Engineer: The target is a pilus assembly protein N-terminal domain-containing protein from Rhodobacterales, possibly just one domain of it: MRYIAHIGLSLCLSLPVGADQVQDNLMIPIIESEGSLVQLEHAASTVFVADPNIASLQVVSNKTVFVLAHMVGKTTLYALDENDDIILQKEIVVHKSLQHLQQQLREQSGS

The starting binder is a nanobody: QVQLQESGGGLVQAGGSLRLSCAASGTTLSSYTNGWYRQAPGKEREFVAAILGRKVIVYADSVKGRFTISRDNAKNTVYLQMNSLKPEDTAVYYCAVVILDRPTLEYPPYWGQGTQVTVSS

Structure prediction before any mutation:
Amino acid sequence: MRYIAHIGLSLCLSLPVGADQVQDNLMIPIIESEGSLVQLEHAASTVFVADPNIASLQVVSNKTVFVLAHMVGKTTLYALDENDDIILQKEIVVHKSLQHLQQQLREQSGS
Amino acid sequence: QVQLQESGGGLVQAGGSLRLSCAASGTTLSSYTNGWYRQAPGKEREFVAAILGRKVIVYADSVKGRFTISRDNAKNTVYLQMNSLKPEDTAVYYCAVVILDRPTLEYPPYWGQGTQVTVSS
């Protein structure tokens, strides 16, 4: 929202959009079997996670939700206020721990 | 006690349509998030569609444009209209209600018994 149009040319492309870190505000990365405390700017009346196999919720208060990661994958967290306006929509990205990734890389490198 | 009863499943040819219904008792669907999940043999249960709160609707990418979720608040029933069905839509379809005023690791907290949908090629 803020600075995107600002540039003119350098537009560079790509900075990989993909990522492009623009999605940093749109993502919640969590290590498998860990959790993240999510603070909301406004009080929510509804919170929802689309894939409960990937992540689950515990409502701590109307402005705080704990997200517990269960399984590697991606899903979406939604929060709505009392008027059903979406006040948060973020992708939850569950990934393996560093230790587990290092083990997988050794196995993939062939040996 | 919340009870959810799905109906409307069956066998249909690819390209066909079905409408699933889920009648609820023990809760008022319009007060909570409700939706549909499905589970094919040997796979995890996966999200299909939901109504968040009163009117915000979300779909899984695999069904957008083909499935429509709706709710009749007077009948306390949520529906899933499934069009352009494909063999990969074959699954047991479950109705779910999420009641978020409880601490829980069980999400969604209430499930129906499921209805079988089989799409033949």

Where does it sit?

Analyst: Every structure and effect on binding here is a model's prediction, with no assay behind it. Numbering is sequential along each chain, not an antibody scheme. The site is a set of strands exposing target F48, Y78 and L80, flanked by loops carrying target P52 and D84. Binder T33, F47, A50, L52 and Y107 surround target F48. The binder's CDR2 loop hydrogen-bonds to target E82 and D84, its framework Y37 to the backbone of target A50, and its CDR3 reaches target Q58.

Engineer: What does V58I/L105G do?

Analyst: It is expected to help, and becomes the current lead. In CDR2, V58 touched only target Y78, while the larger isoleucine also reaches target F48. In CDR3, L105 only grazed the target, and glycine makes no lasting contact. Binder R54 loses its salt bridge to target D84. Fuller packing on the aromatic patch may explain the gain, but neither edit is isolated.

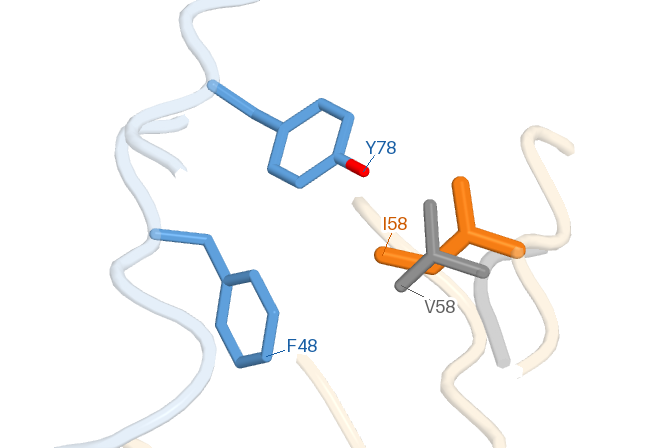
V58I beside target F48 and Y78, with the old side chain gray, the new one orange and target residues blue. Throughout, dashed lines are the polar contacts of just the one model drawn; the description keeps to bonds found in a majority of the models.

Engineer: How about L52Y/K55Y?

Analyst: That design is far less likely to bind, by the model. In CDR2, L52 rested against target F48, Y78 and L80, and the K55 backbone hydrogen-bonded to target D84. With two tyrosines, no reliable placement emerges. Crowding is plausible, though there are no new contacts to judge from.

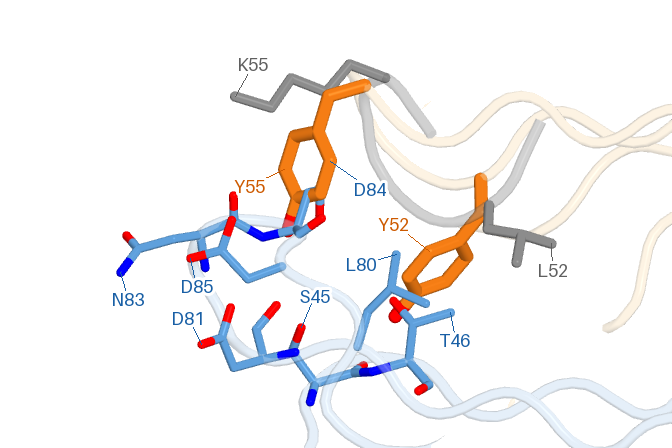
L52Y/K55Y laid onto the earlier design's pose, near target T46, L80 and D84.

Engineer: And T28I/I57T?

Analyst: The pair is predicted to be beneficial and joins the current lead. Neither position, in CDR1 and CDR2 respectively, holds a steady contact before or after. Elsewhere, binder T104 and G105 gain backbone hydrogen bonds to target Q58 and V59, and binder Y107 gains contact with target V47. The contacts don't explain how these edits would shift CDR3.

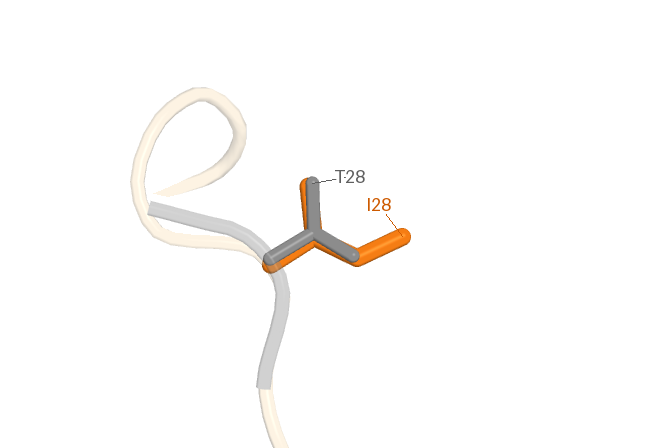
T28I, with no target residue close enough to draw.

Engineer: What happens with G53L?

Analyst: It is expected to hurt badly. G53 in CDR2 lay just within reach of target T46, L80 and D84, and with leucine the binder has no dependable pose. Glycine has no side chain and allows unusual backbone angles, so leucine may either collide with the target or distort the loop.

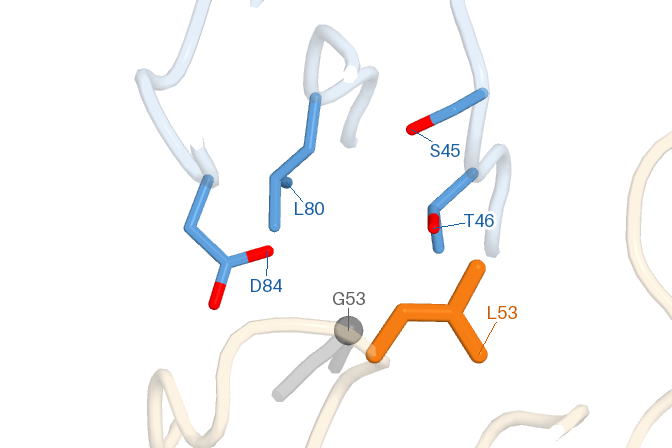
G53L laid onto the earlier design's pose, near target S45, T46, L80 and D84.

Engineer: And G53I?

Analyst: It too is predicted to be strongly deleterious. Glycine's light contacts again give way to an uncertain placement. Moving the side chain's branch point brings no rescue, which suggests that bulk of either shape fits poorly.

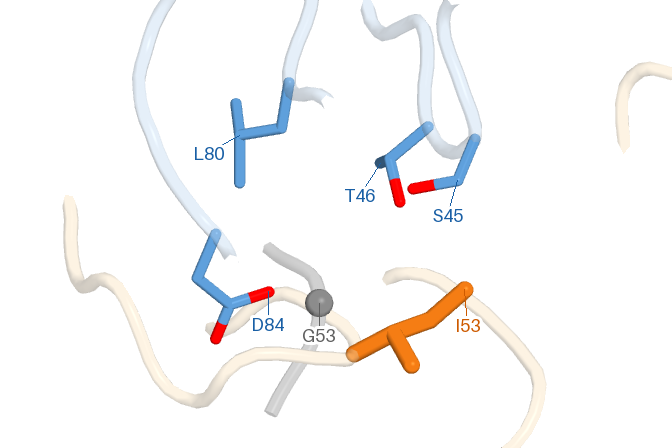
G53I laid onto the earlier design's pose, near target S45, T46, L80 and D84.

Engineer: What about I58L/T104L?

Analyst: By the model, binding becomes much less likely. Leucine 58 still meets target F48 and Y78, but CDR3 position 104 loses its backbone hydrogen bond to target Q58. Binder Y107 moves from target V47 and V59 toward target V49, P52 and S56. That rearrangement may be the cost, although a poorer fit at 58 is also possible.

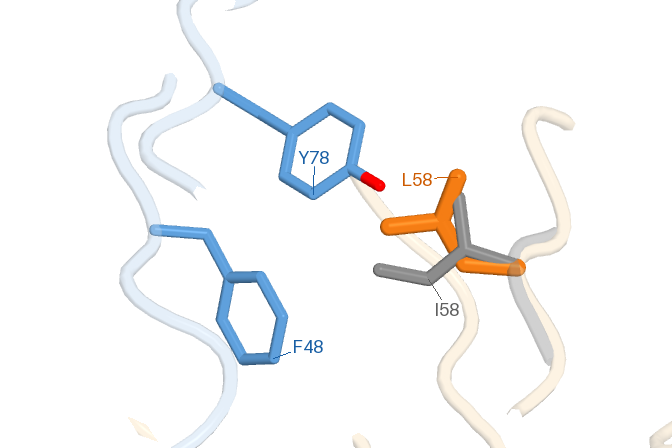
I58L beside target F48 and Y78.

Engineer: How does R54K/Y107F fare?

Analyst: It is expected to hurt. Lysine 54 preserves the positive charge and the backbone hydrogen bond to target D84, and also leans on that residue. Y107 lay against target V47 and V59, whereas phenylalanine finds no stable contact. The hydroxyl may help position the ring, but the paired edit leaves that uncertain.

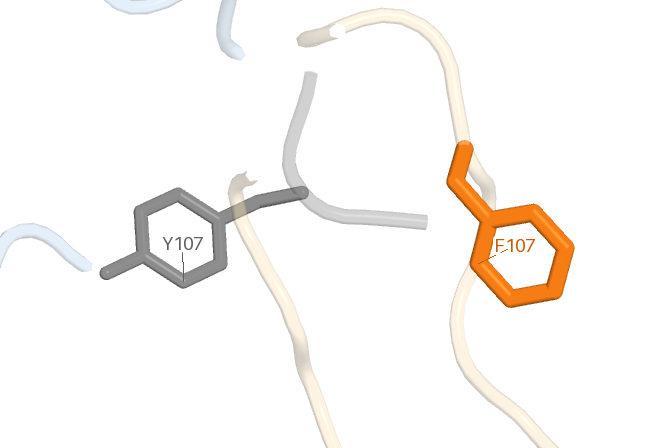
Y107F, with the old binder laid onto the new pose and no target residue close enough to draw.

Engineer: What does T33S/G53V give?

Analyst: A design far less likely to bind, by the model. T33 in CDR1 touched target F48, and the variant cannot be placed with confidence. Serine removes a methyl group there, while valine adds bulk at 53. The earlier glycine replacements make valine a suspect without clearing serine.

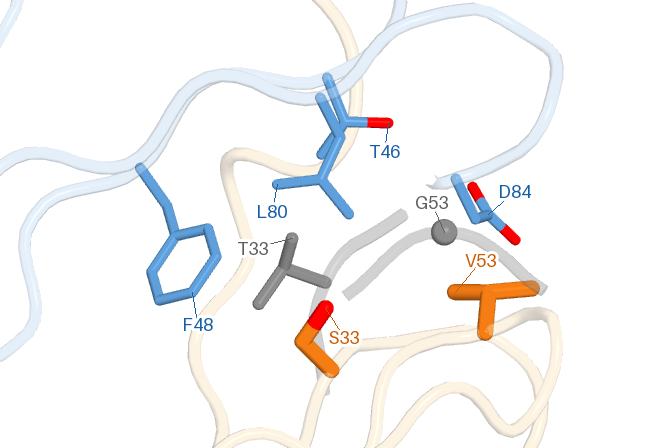
T33S/G53V near target T46, F48, L80 and D84.

Engineer: And L52H/K55Y?

Analyst: This is predicted to be strongly deleterious. The hydrophobic contacts of L52 and the K55 backbone bond to target D84 give way to no convincing pose. Histidine's polar ring may suit that patch poorly, though its effect is mixed with the tyrosine's.

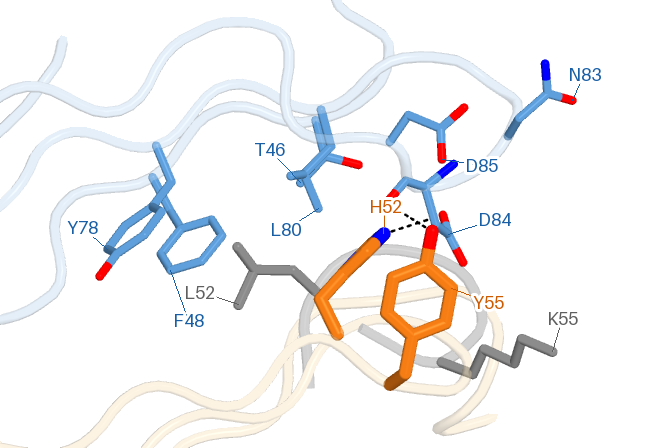
L52H/K55Y near target F48, Y78, L80 and D84.

Engineer: What about G105S/Y107G?

Analyst: These edits are expected to hurt. G105 shared a backbone hydrogen bond with target V59, but serine merely brushes target Q58. Glycine 107 removes the ring that covered target V47 and V59, and binder T104 loses its hydrogen bond. New contacts from binder Y37 and P109 to target A50 and P52 apparently don't compensate.

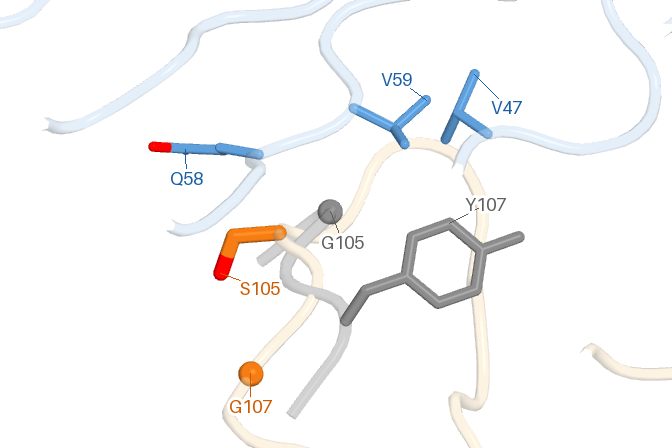
G105S/Y107G near target V47, Q58 and V59.

Engineer: What does L52H do alone?

Analyst: It makes binding far less likely, by the model. No trustworthy pose remains even with K55 intact, so this edit suffices for a large predicted loss. The surface formed by target F48, Y78 and L80 seems to prefer leucine's shape and nonpolar character.

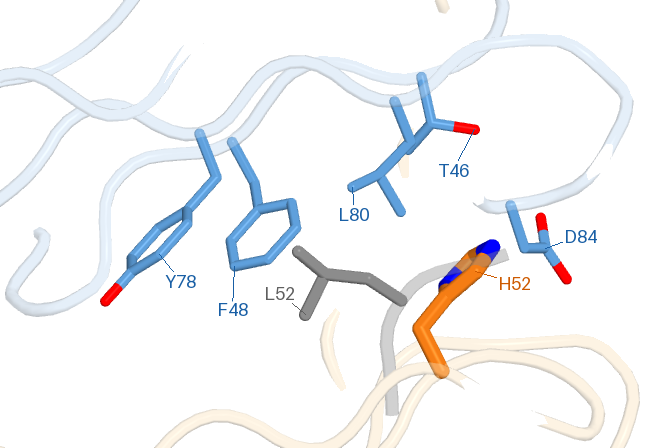
L52H near target T46, F48, Y78, L80 and D84.

Engineer: And I58V/G105L?

Analyst: Restoring these starting residues is expected to hurt greatly. Valine keeps target Y78 but loses target F48. Leucine 105 trades the backbone bond with target V59 for contacts with target Q58 and F66, and binder Y107 leaves target V47 and V59. Added side-chain contacts need not pay for a disturbed loop.

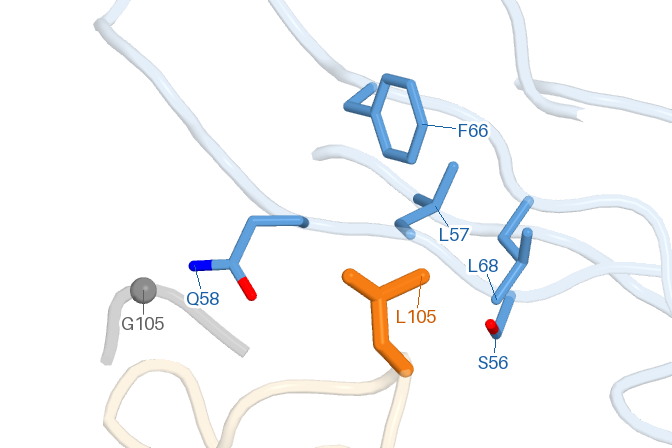
G105L, with the old binder laid onto the new pose, near target Q58, F66 and L68.

Engineer: How about L52V/L100N?

Analyst: The pair is predicted to be deleterious. The shorter valine retains target F48 and L80 but misses target Y78. In CDR3, L100 touched target V59, while polar asparagine only skims target S45. Binder I58 and V98 both lose target F48, and binder T104 swaps its hydrogen bond for contact with target V59. Thinner hydrophobic packing is a likely cause.

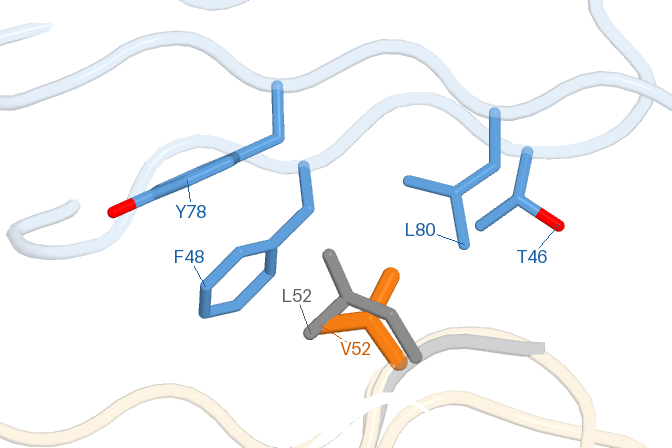
L52V beside target T46, F48, Y78 and L80.

Engineer: What happens with T33M/A50I?

Analyst: By the model, that design is much less likely to bind. Binder T33 and A50 both sat against target F48, and enlarging them together leaves the pose unresolved. They probably overfill the space that receives the ring.

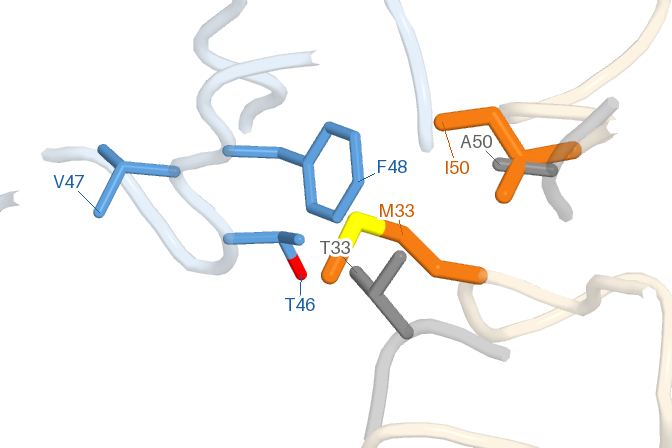
T33M/A50I near target T46, V47 and F48.

Engineer: And T104S/E106Y?

Analyst: It is expected to hurt. Position 104 goes from a backbone hydrogen bond with target Q58 to a glancing touch. E106 also met target Q58, whereas tyrosine lies against target S56, L68 and H70. Binder G105 loses its bond and Y107 its two valine contacts, suggesting that CDR3 is drawn out of position.

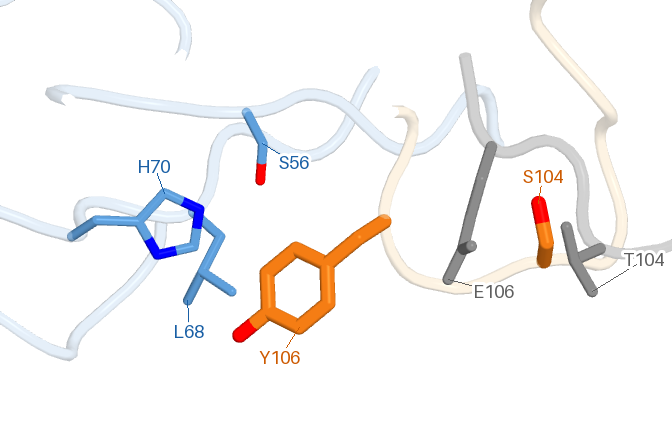
T104S/E106Y, with the old binder laid onto the new pose, near target S56, L68 and H70.

Engineer: What about V56H/L100I?

Analyst: Those edits are predicted to be strongly deleterious. In CDR2, histidine keeps valine's contacts with target L80 and D84, adding target I86 and a hydrogen bond to the target D84 backbone. Isoleucine 100 keeps target V59 and adds target V47. These local gains don't explain the result. The cost may lie with binder G105 and Y107, which again lose their hold on the strands.

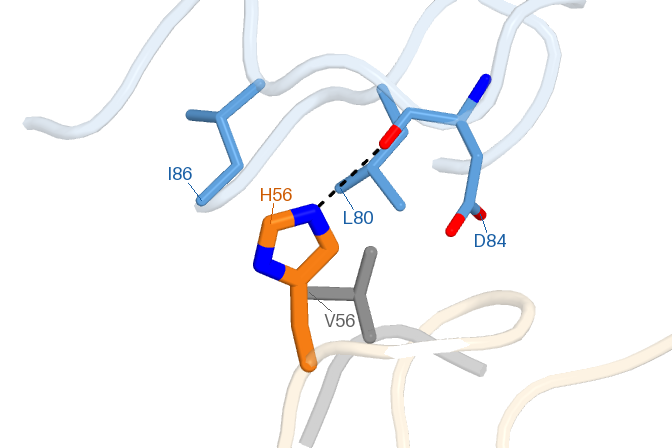
V56H beside target L80, D84 and I86.

Engineer: How does V98F fare?

Analyst: It is expected to help, and is carried into the current lead. V98 in CDR3 touched target F48, while phenylalanine spans target F48 and P52. Binder L52 also gains target T46. Aromatic rings pack well against both phenylalanine and proline, which plausibly explains this single edit's benefit.

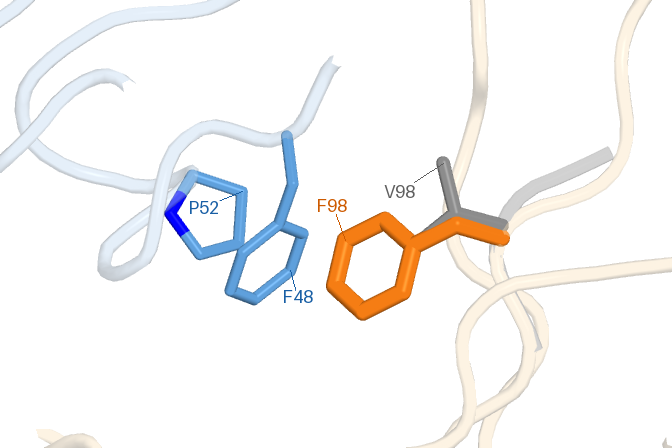
V98F beside target F48 and P52.

Engineer: And V56A/G105L?

Analyst: Binding is less likely, by the model. Alanine 56 keeps target D84 but no longer reaches target L80. Binder L52 and R54 lose packing against target T46 and D84, respectively. This time leucine 105 retains the backbone bond to target V59 and also rests against it, so that bond doesn't require glycine. Looser CDR2 packing may be responsible, though the edits aren't separated.

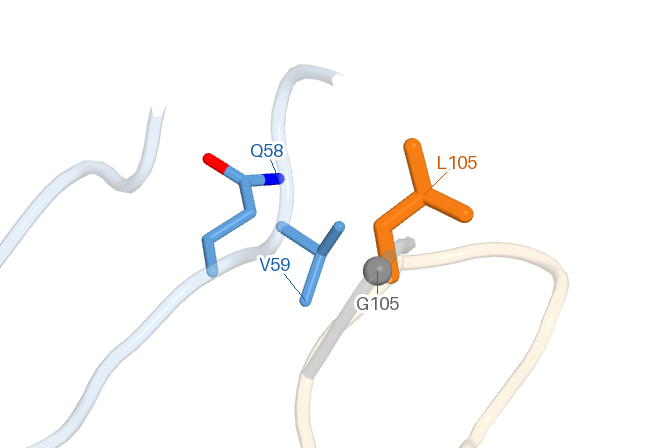
G105L beside target Q58 and V59.

Engineer: Which design is best overall?

Analyst: The one carrying T28I/I57T/V58I/V98F/L105G, which has a confidently predicted interface and is far more likely to bind than the start, by the model: QVQLQESGGGLVQAGGSLRLSCAASGTILSSYTNGWYRQAPGKEREFVAAILGRKVTIYADSVKGRFTISRDNAKNTVYLQMNSLKPEDTAVYYCAVFILDRPTGEYPPYWGQGTQVTVSS

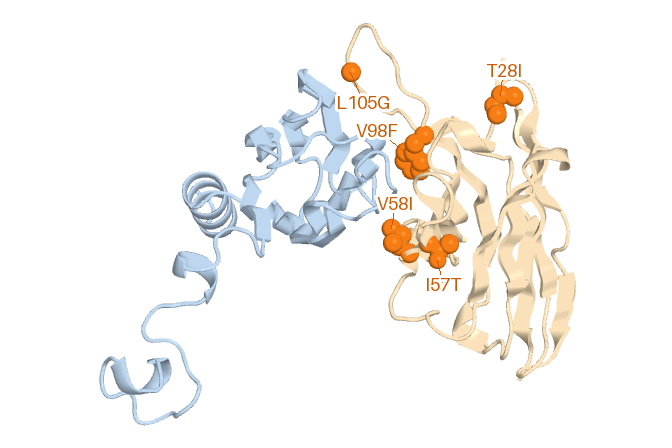
The final complex, with the target pale blue, the binder pale orange and side chains that differ from the start as orange spheres.

Engineer: So what does this target want from a binder?

Analyst: The predictions favor a fitted, largely nonpolar pocket around target F48: small T33 and A50, aliphatic L52 and I58, and aromatic F47 and F98 on the binder. Beside it, binder Y37 hydrogen-bonds to the target A50 backbone. In CDR2, they favor glycine at 53, valine at 56 against target L80, and backbone bonds from 54 and 55 to target D84. In CDR3, they favor T104 and G105 bonding through their backbones to target Q58 and V59, with binder Y107 across target V47, L57 and V59.

They disfavor bulk at binder position 53 and histidine at 52. Paired edits also caution against enlarging 33 and 50 together, trimming the hydrophobic contacts, or gaining side-chain contacts at the expense of CDR3's backbone bonds.